The binder covered a surface of a bacterial oxalate-binding protein made of strands and loops: an arginine-bearing loop, a neighbouring hydrophobic patch, and a stretch presenting leucine, lysine and glutamate side chains.

Target sequence: MKEGTGMVVRSSEITPERISNMRGGKGEVEMAHLLSKEAMHNKARLFARMKLPPGSSVGLHKHEGEFEIYYILLGEGVFHDNGKDVPIKAGDVCFTDSGESHSIENTGNTDLEFLAVIILL

Starting binder, a 118-residue nanobody: QVQLQESGGGLVQAGGSLRLSCAGSGRTDIIDAMAWFRQAPGKEREFVSSILLKKGSTVYRDSVKGRFTIARDNAANAVYLQMNSLKPEDTAVYYCAAVSDDTYKTYWGQGTQVTVSS

Folding the sequences together gives this model.
């Protein structure tokens, strides 16, 4: 991602990357980094827009010394929250604290899109 | 750029034990977590266990908790899966995986067969 020169990062300057089997998940997902870790003063290590096509997922993983927030923008799916599968839809917020595990899967038939933020403790 | 090699699979009777090993080579400096997955014939690959390399924190699939133990050797860039009280339903190809917070890619090994007979 090209660093911005002002207060606005233009959408045309944001280049998504495709990631196969992210965290051991299914299929190929898109990750678009919205700001670098450096721009966030090393207080967050991820601020990205995620796009999961139908049937794809971000696999189960654990966070330590950090927490993660998903804010669901479009679509629907299932969020795996420490052993429980919870349906999620646009407008929902998923929170995974330090010491917890999660995964997310697009169980719908349209793209699932969300913002992902990882804040360092 | 990360290469993984599994070993330790084989045939064992129900109730027996096996210890799987996975050694990493190449760009091992970018690996943040290692994990075991398994795939039985006709089924999707499923998560078994993982370990965060720095902190040592672990996650287990519910069906293996108390029977399987993941452990790390950071100096060797390796992880192990001790599998006790094996059941026929544990029969699968077991895959080692490494995950990077730099690339977000999952790097896979070639797999090692575990067969549990009754």
């Amino acid at each position: 991602m090209k660093e911005g020169t002002g207060m606005v990062v233009r959408s045309s300057e944001i280049t998504p990357e495709r990631i196969s089997n992210m965290r051991g998940g299914k299929g190929e997902v898109e990750m678009a980094h919205l700001l670098s870790k450096e721009a966030m003063h090393n207080k967050a290590r991820l601020f990205a827009r995620m796009k999961l096509p139908p049937g794809s997922s971000v696999g189960l993983h654990k966070h330590e010394g950090e927490f993660e927030i998903y804010y669901i923008l479009l679509g629907e799916g299932v969020f795996h929250d420490n052993g429980k599968d919870v349906p999620i839809k646009a407008g929902d917020v998923c929170f995974t604290d330090s010491g917890e595990s999660h995964s997310i899967e697009n169980t719908g038939n349209t793209d699932l899109e969300f913002l992902a933020v990882i804040i360092l403790l | 750029q990360v290469q993984l090699q599994e070993s330790g699979g084989g045939l064992v009777q129900a109730g027996g034990s096996l210890r799987l090993s996975c050694a990493g080579s190449g760009r091992t400096d970018i690996i943040d977590a290692m994990a075991w997955f398994r795939q039985a014939p006709g089924k999707e690959r499923e998560f078994v266990s993982s370990i965060l390399l720095k902190k040592g924190s672990t996650v287990y699939r519910d069906s293996v908790k108390g029977r399987f133990t993941i452990a790390r050797d950071n100096a060797a860039n390796a992880v192990y899966l001790q599998m006790n009280s094996l059941k026929p339903e544990d029969t699968a190809v077991y895959y080692c995986a490494a995950v990077s917070d730099d690339t977000y890619k999952t790097y896979w090994g070639q797999g090692t067969q575990v067969t549990v007979s009754s």

Residues are numbered sequentially along each chain, not by an antibody scheme. All structures and binding effects were computed rather than measured, and may be mistaken.

At the start, the binder's CDR3 loop met the target's Asn21 to Gly24 loop, along with Met31 and Arg45. CDR2 lay against target Leu60, Lys62 and Glu64. From the nanobody framework, Phe37 and Trp108 rested on target Gly24, Phe47 touched Leu60, and Glu44 formed a salt bridge with Lys26. Each step mutated the parent sequence, meaning the best design up to that point.

## Step 1: S57V

Swapped into the parent sequence, S57V severely impaired predicted binding. Ser57 in CDR2 had sat against target Lys62 and Glu64, hydrogen-bonding to the glutamate. The valine variant could not be placed with confidence. Losing the hydroxyl and adding a branched, nonpolar group beside charged residues may both have hurt.

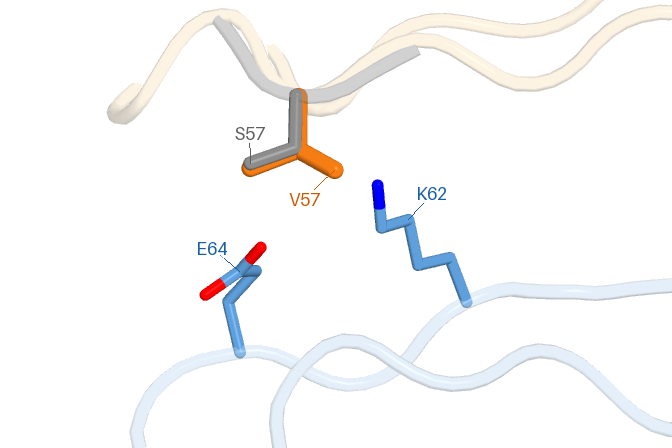
S57V overlaid on the parent's pose near target Lys62 and Glu64, with the old side chain gray, the new one orange and target residues blue. Here and below, any dashes link polar atoms that lie close in one sampled model; the text counts only contacts that most of the models share.

## Step 2: S57Q

The S57Q variant's modelled grip on the target was far looser than the parent's, and no reliable binding arrangement emerged. Glutamine can donate hydrogen bonds, but it is much longer than serine. Polarity alone therefore seemed insufficient beside target Glu64, and Ser57 stayed.

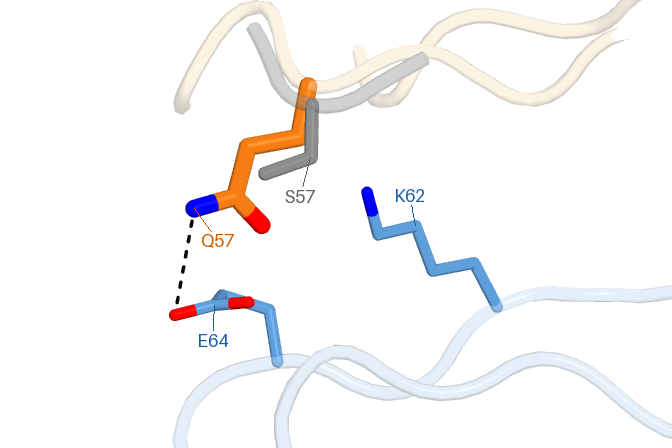
S57Q with target Lys62 and Glu64.

## Step 3: T106H

With T106H, computed affinity fell far below that of the parent sequence. Thr106 in CDR3 had hydrogen-bonded to the backbone of target Asn21, Arg23 and Gly24. The variant's position on the target was uncertain, but a bulky imidazole probably could not reproduce that close approach to the main chain.

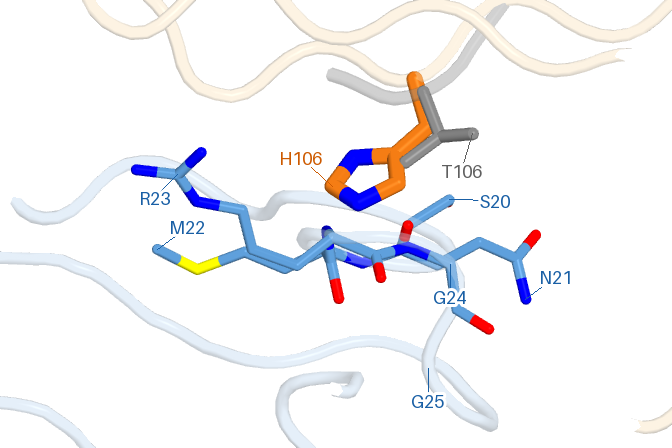
T106H overlaid on the parent's pose, beside target Ser20 through Gly25.

## Step 4: V59A

Introducing V59A greatly weakened predicted binding. Val59 in CDR2 had nestled against target Leu60 and Lys62, whereas the alanine variant gave no trustworthy complex. A lone methyl group likely fell short of those side chains while offering nothing in exchange.

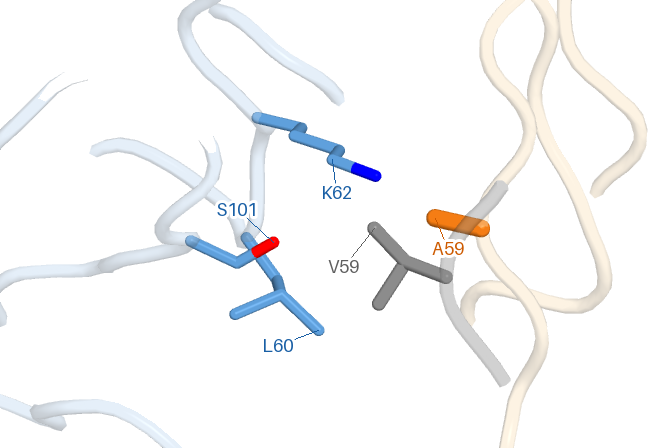
V59A with target Leu60, Lys62 and Ser101.

## Step 5: Y104F

The Y104F variant's predicted grip was about as tight as before. Tyr104 in CDR3 had contacted target Met22 and Met31 and hydrogen-bonded to Arg45. Phenylalanine lost that bond, kept both methionine contacts and also reached Leu46. This suggested that the ring mattered more than its hydroxyl. With no clear gain, the parent kept tyrosine.

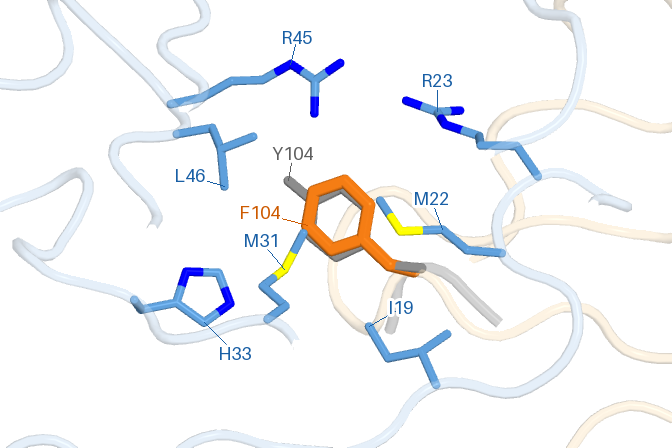
Y104F among target residues including Met22, Met31, Arg45 and Leu46.

## Step 6: A33D

Relative to the parent sequence, A33D left expected affinity essentially unchanged. Ala33 in CDR1 had made no consistent contact, and aspartate formed a salt bridge with target Arg23. That arginine already paired with binder Asp101, so another acid may have only repaid the cost of shedding its water. The mutation was not kept.

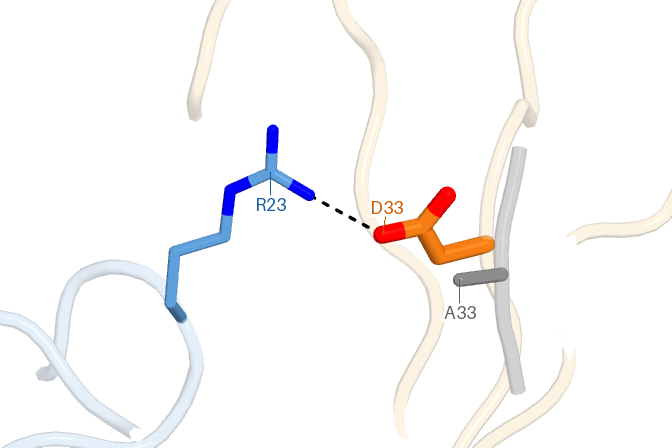
A33D with target Arg23.

## Step 7: T106V

Placed in the parent sequence, T106V sharply reduced modelled binding, leaving no dependable pose. Valine has nearly the shape of threonine, with a methyl in place of the hydroxyl. Together with the histidine result, this pointed to Thr106's hydrogen bonds with the target loop backbone as the important feature.

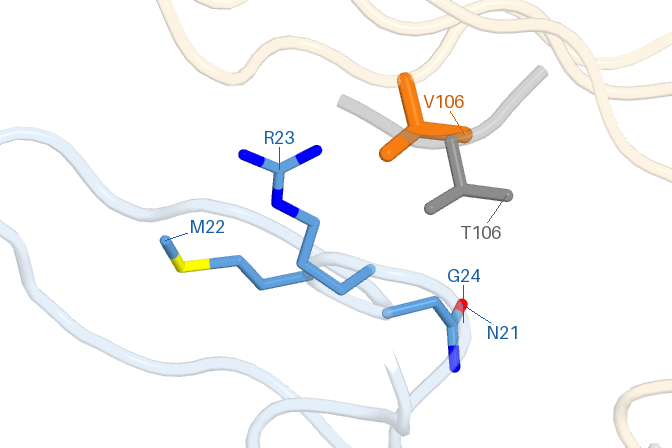
T106V beside target Asn21, Met22, Arg23 and Gly24.

## Step 8: V59T

The V59T variant's computed hold was looser than before. Threonine gained a hydrogen bond to target Ser101 but gave up valine's packing against Leu60 and Lys62. A neutral hydrogen bond apparently did not make up for those contacts, and Val59 remained.

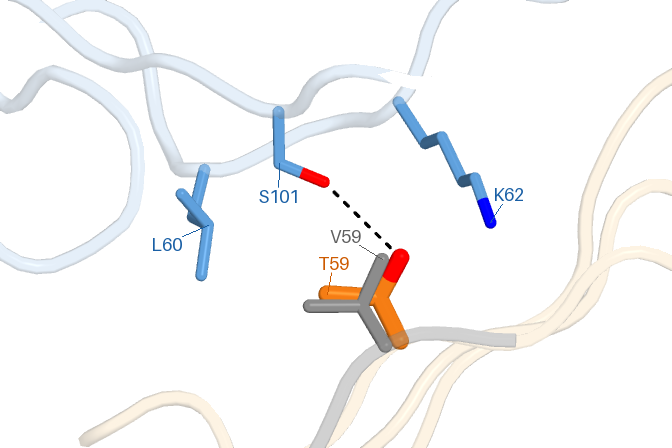
V59T near target Leu60, Lys62 and Ser101.

## Step 9: K55Y

With K55Y, predicted affinity rose above the parent's. Lys55 in CDR2 had only grazed target Glu64, despite their opposite charges, while tyrosine packed against it. A broad, rigid ring plausibly gave the glutamate a better surface to rest on than a mobile lysine had. K55Y became part of the parent sequence.

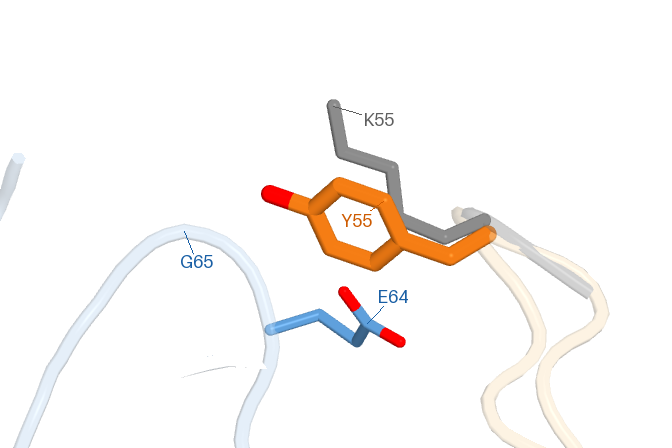
K55Y with target Glu64 and Gly65.

## Step 10: Y104R

Swapped into the new parent, Y104R badly impaired predicted binding. In this parent, Tyr104 lay against target Met22, Met31, His33 and Leu46 and hydrogen-bonded to Arg45. The arginine variant found no convincing placement. Its positive charge was probably ill suited to a largely hydrophobic patch bordered by another arginine.

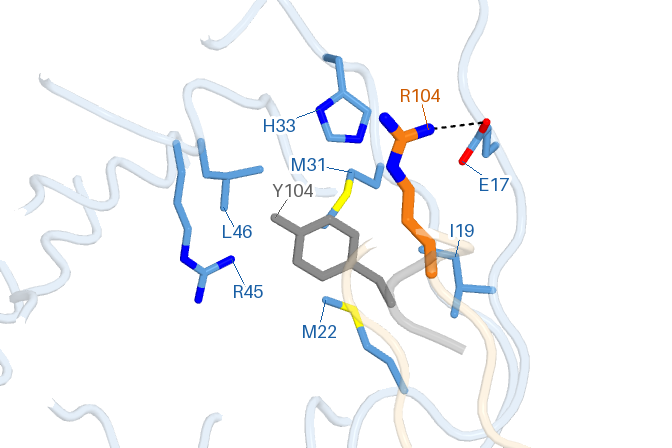
Y104R among target residues including Met22, Met31, His33, Arg45 and Leu46.

## Step 11: T103E

The T103E variant's modelled grip was weaker than the parent's. Thr103 in CDR3 had lacked a stable target partner. Glutamate brushed target Glu17, and elsewhere binder Val59 gained contact with target Ser101. Repulsion between the acids was possible, although so faint a contact did not firmly explain the loss.

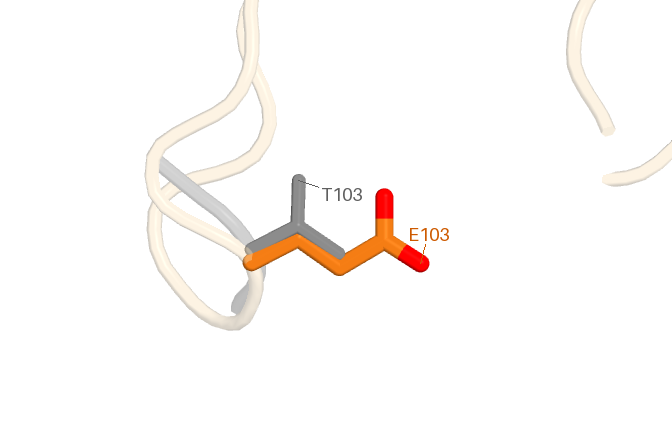
T103E, with no target residue near enough to draw.

## Step 12: Y104H

For Y104H, computed affinity was lower than for the parent sequence. Histidine retained target Met31 and picked up Ile19, but lost Met22, His33, Leu46 and the bond to Arg45. Since phenylalanine had managed without that bond, poorer coverage of the patch by a smaller, more polar ring was the likelier cause.

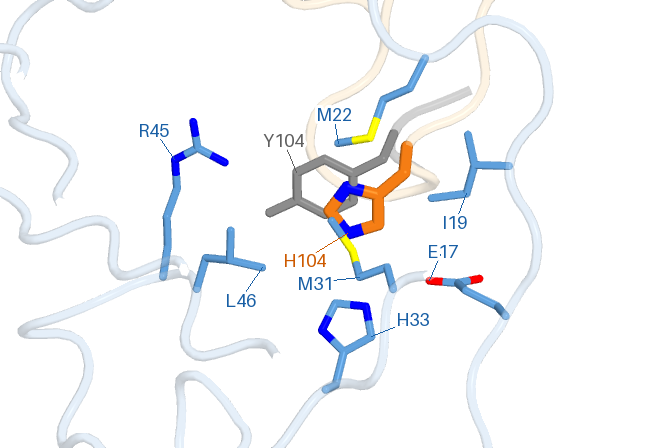
Y104H with target residues including Ile19, Met22, Met31 and Arg45.

## Step 13: V59W

Introducing V59W heavily damaged predicted binding, and the complex could not be modelled with confidence. Tryptophan was probably too large for the space valine occupied against target Leu60 and Lys62. Both shrinking and greatly enlarging this side chain had now been costly.

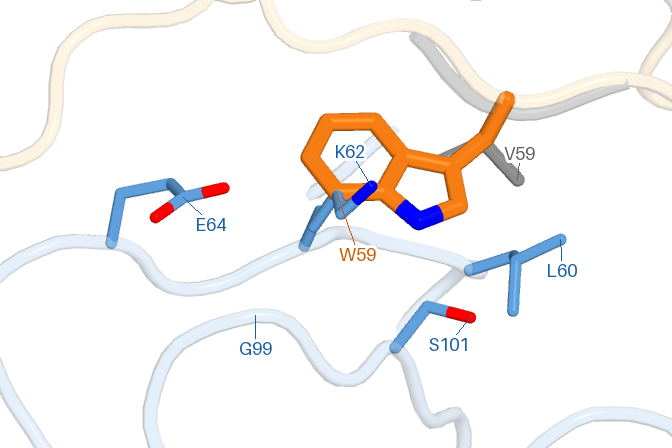
V59W overlaid on the parent's pose, near target Leu60, Lys62, Glu64, Gly99 and Ser101.

## Step 14: L52T

The L52T variant's expected grip was looser than before. Leu52 in CDR2 had spanned target Lys62 and Glu64. Threonine still touched Glu64 and added a hydrogen bond to it, but no longer reached Lys62. As with V59T, the new bond seemed worth less than the lost packing, so Leu52 stayed.

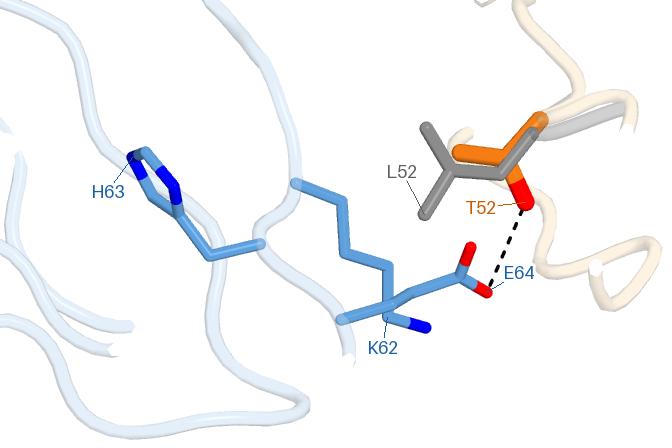
L52T beside target Lys62, His63 and Glu64.

## Step 15: V99F

Relative to the parent sequence, V99F raised predicted affinity by a large margin. Val99 in CDR3 had leaned on target Arg23, and phenylalanine kept the same partner, so the contact pattern alone did not explain the gain. The ring may have covered more of the arginine or engaged its charge in a cation–π interaction. V99F was carried forward alongside K55Y.

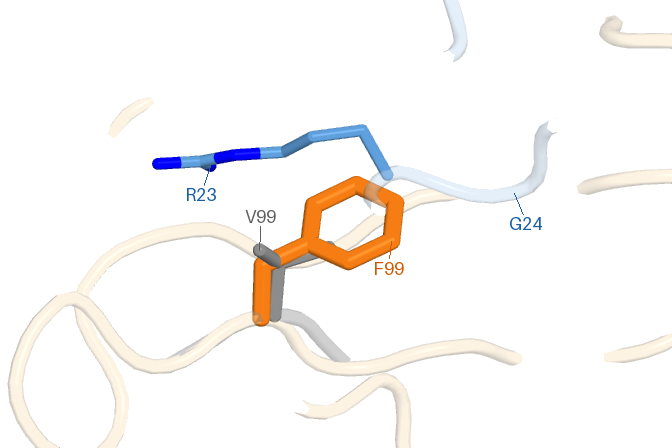
V99F with target Arg23 and Gly24.

## Step 16: D102E

Swapped into the K55Y+V99F parent, D102E did not appreciably alter modelled binding. Neither acid made a lasting target contact from this CDR3 position. Lengthening the side chain at the same charge presumably changed little at the interface, and Asp102 was retained.

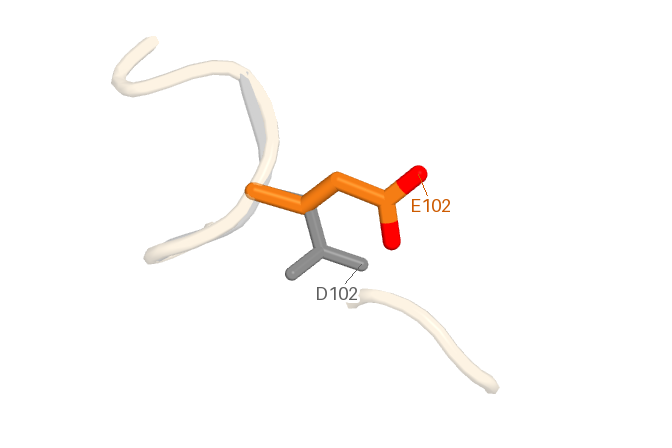
D102E, with no target residue close enough to show.

## Step 17: V59D

The V59D variant's predicted grip was roughly equal to the parent's. Aspartate exchanged valine's packing on target Leu60 and Lys62 for a salt bridge with Lys62 and a hydrogen bond to Ser101. Binder Thr58 also lost its backbone hydrogen bond to Lys62. The charge pairing, unavailable to threonine at position 59, may have balanced these losses. The parent kept Val59.

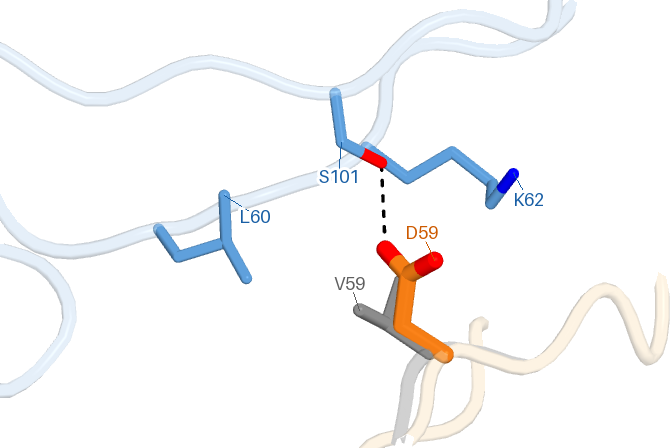
V59D with target Leu60, Lys62 and Ser101.

## The resulting design

The best design was K55Y+V99F, with a confidently modelled interface and far better predicted binding than the starting nanobody.

Final sequence: QVQLQESGGGLVQAGGSLRLSCAGSGRTDIIDAMAWFRQAPGKEREFVSSILLKYGSTVYRDSVKGRFTIARDNAANAVYLQMNSLKPEDTAVYYCAAFSDDTYKTYWGQGTQVTVSS

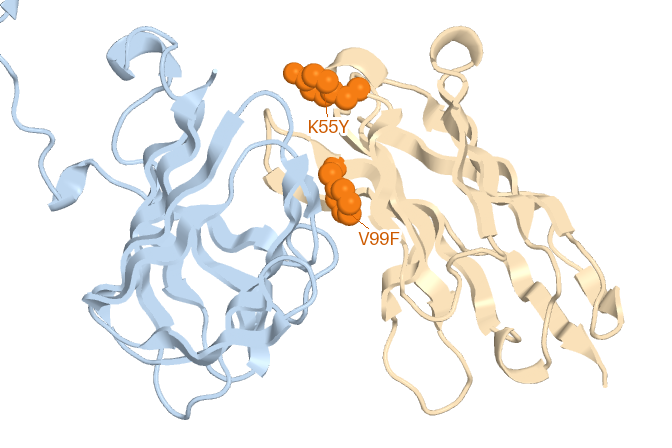
The final complex, with the target pale blue, the binder pale orange and the mutated side chains, Tyr55 and Phe99, as orange spheres.

## What the predictions favored

Around the target's Asn21 to Gly24 loop, the predictions favored threonine at binder position 106, bonding to the backbone of Asn21 and Arg23, and an aromatic ring at 99 against Arg23. Position 104 called for tyrosine or phenylalanine on the patch around target Met22, Met31 and Leu46. Binder Asp101 bridged target Arg23 and Arg45, and framework Phe37, Phe47 and Trp108 added packing, though none of these was mutated.

Along target Leu60, Lys62 and Glu64, the preferred CDR2 had hydrophobic leucine at 52, tyrosine at 55 and a small hydroxyl-bearing serine at 57. Position 59 suited a compact side chain that engaged Lys62, through either valine's packing or aspartate's charge.

The predictions argued against replacing binder Ser57 or Thr106, putting arginine or histidine at 104, using a tiny or bulky residue at 59, or placing glutamate at 103. Trading packing for a neutral hydrogen bond was unfavorable, and new salt bridges only broke even. The predicted gains came from aromatic rings set against the target's charged Arg23 and Glu64.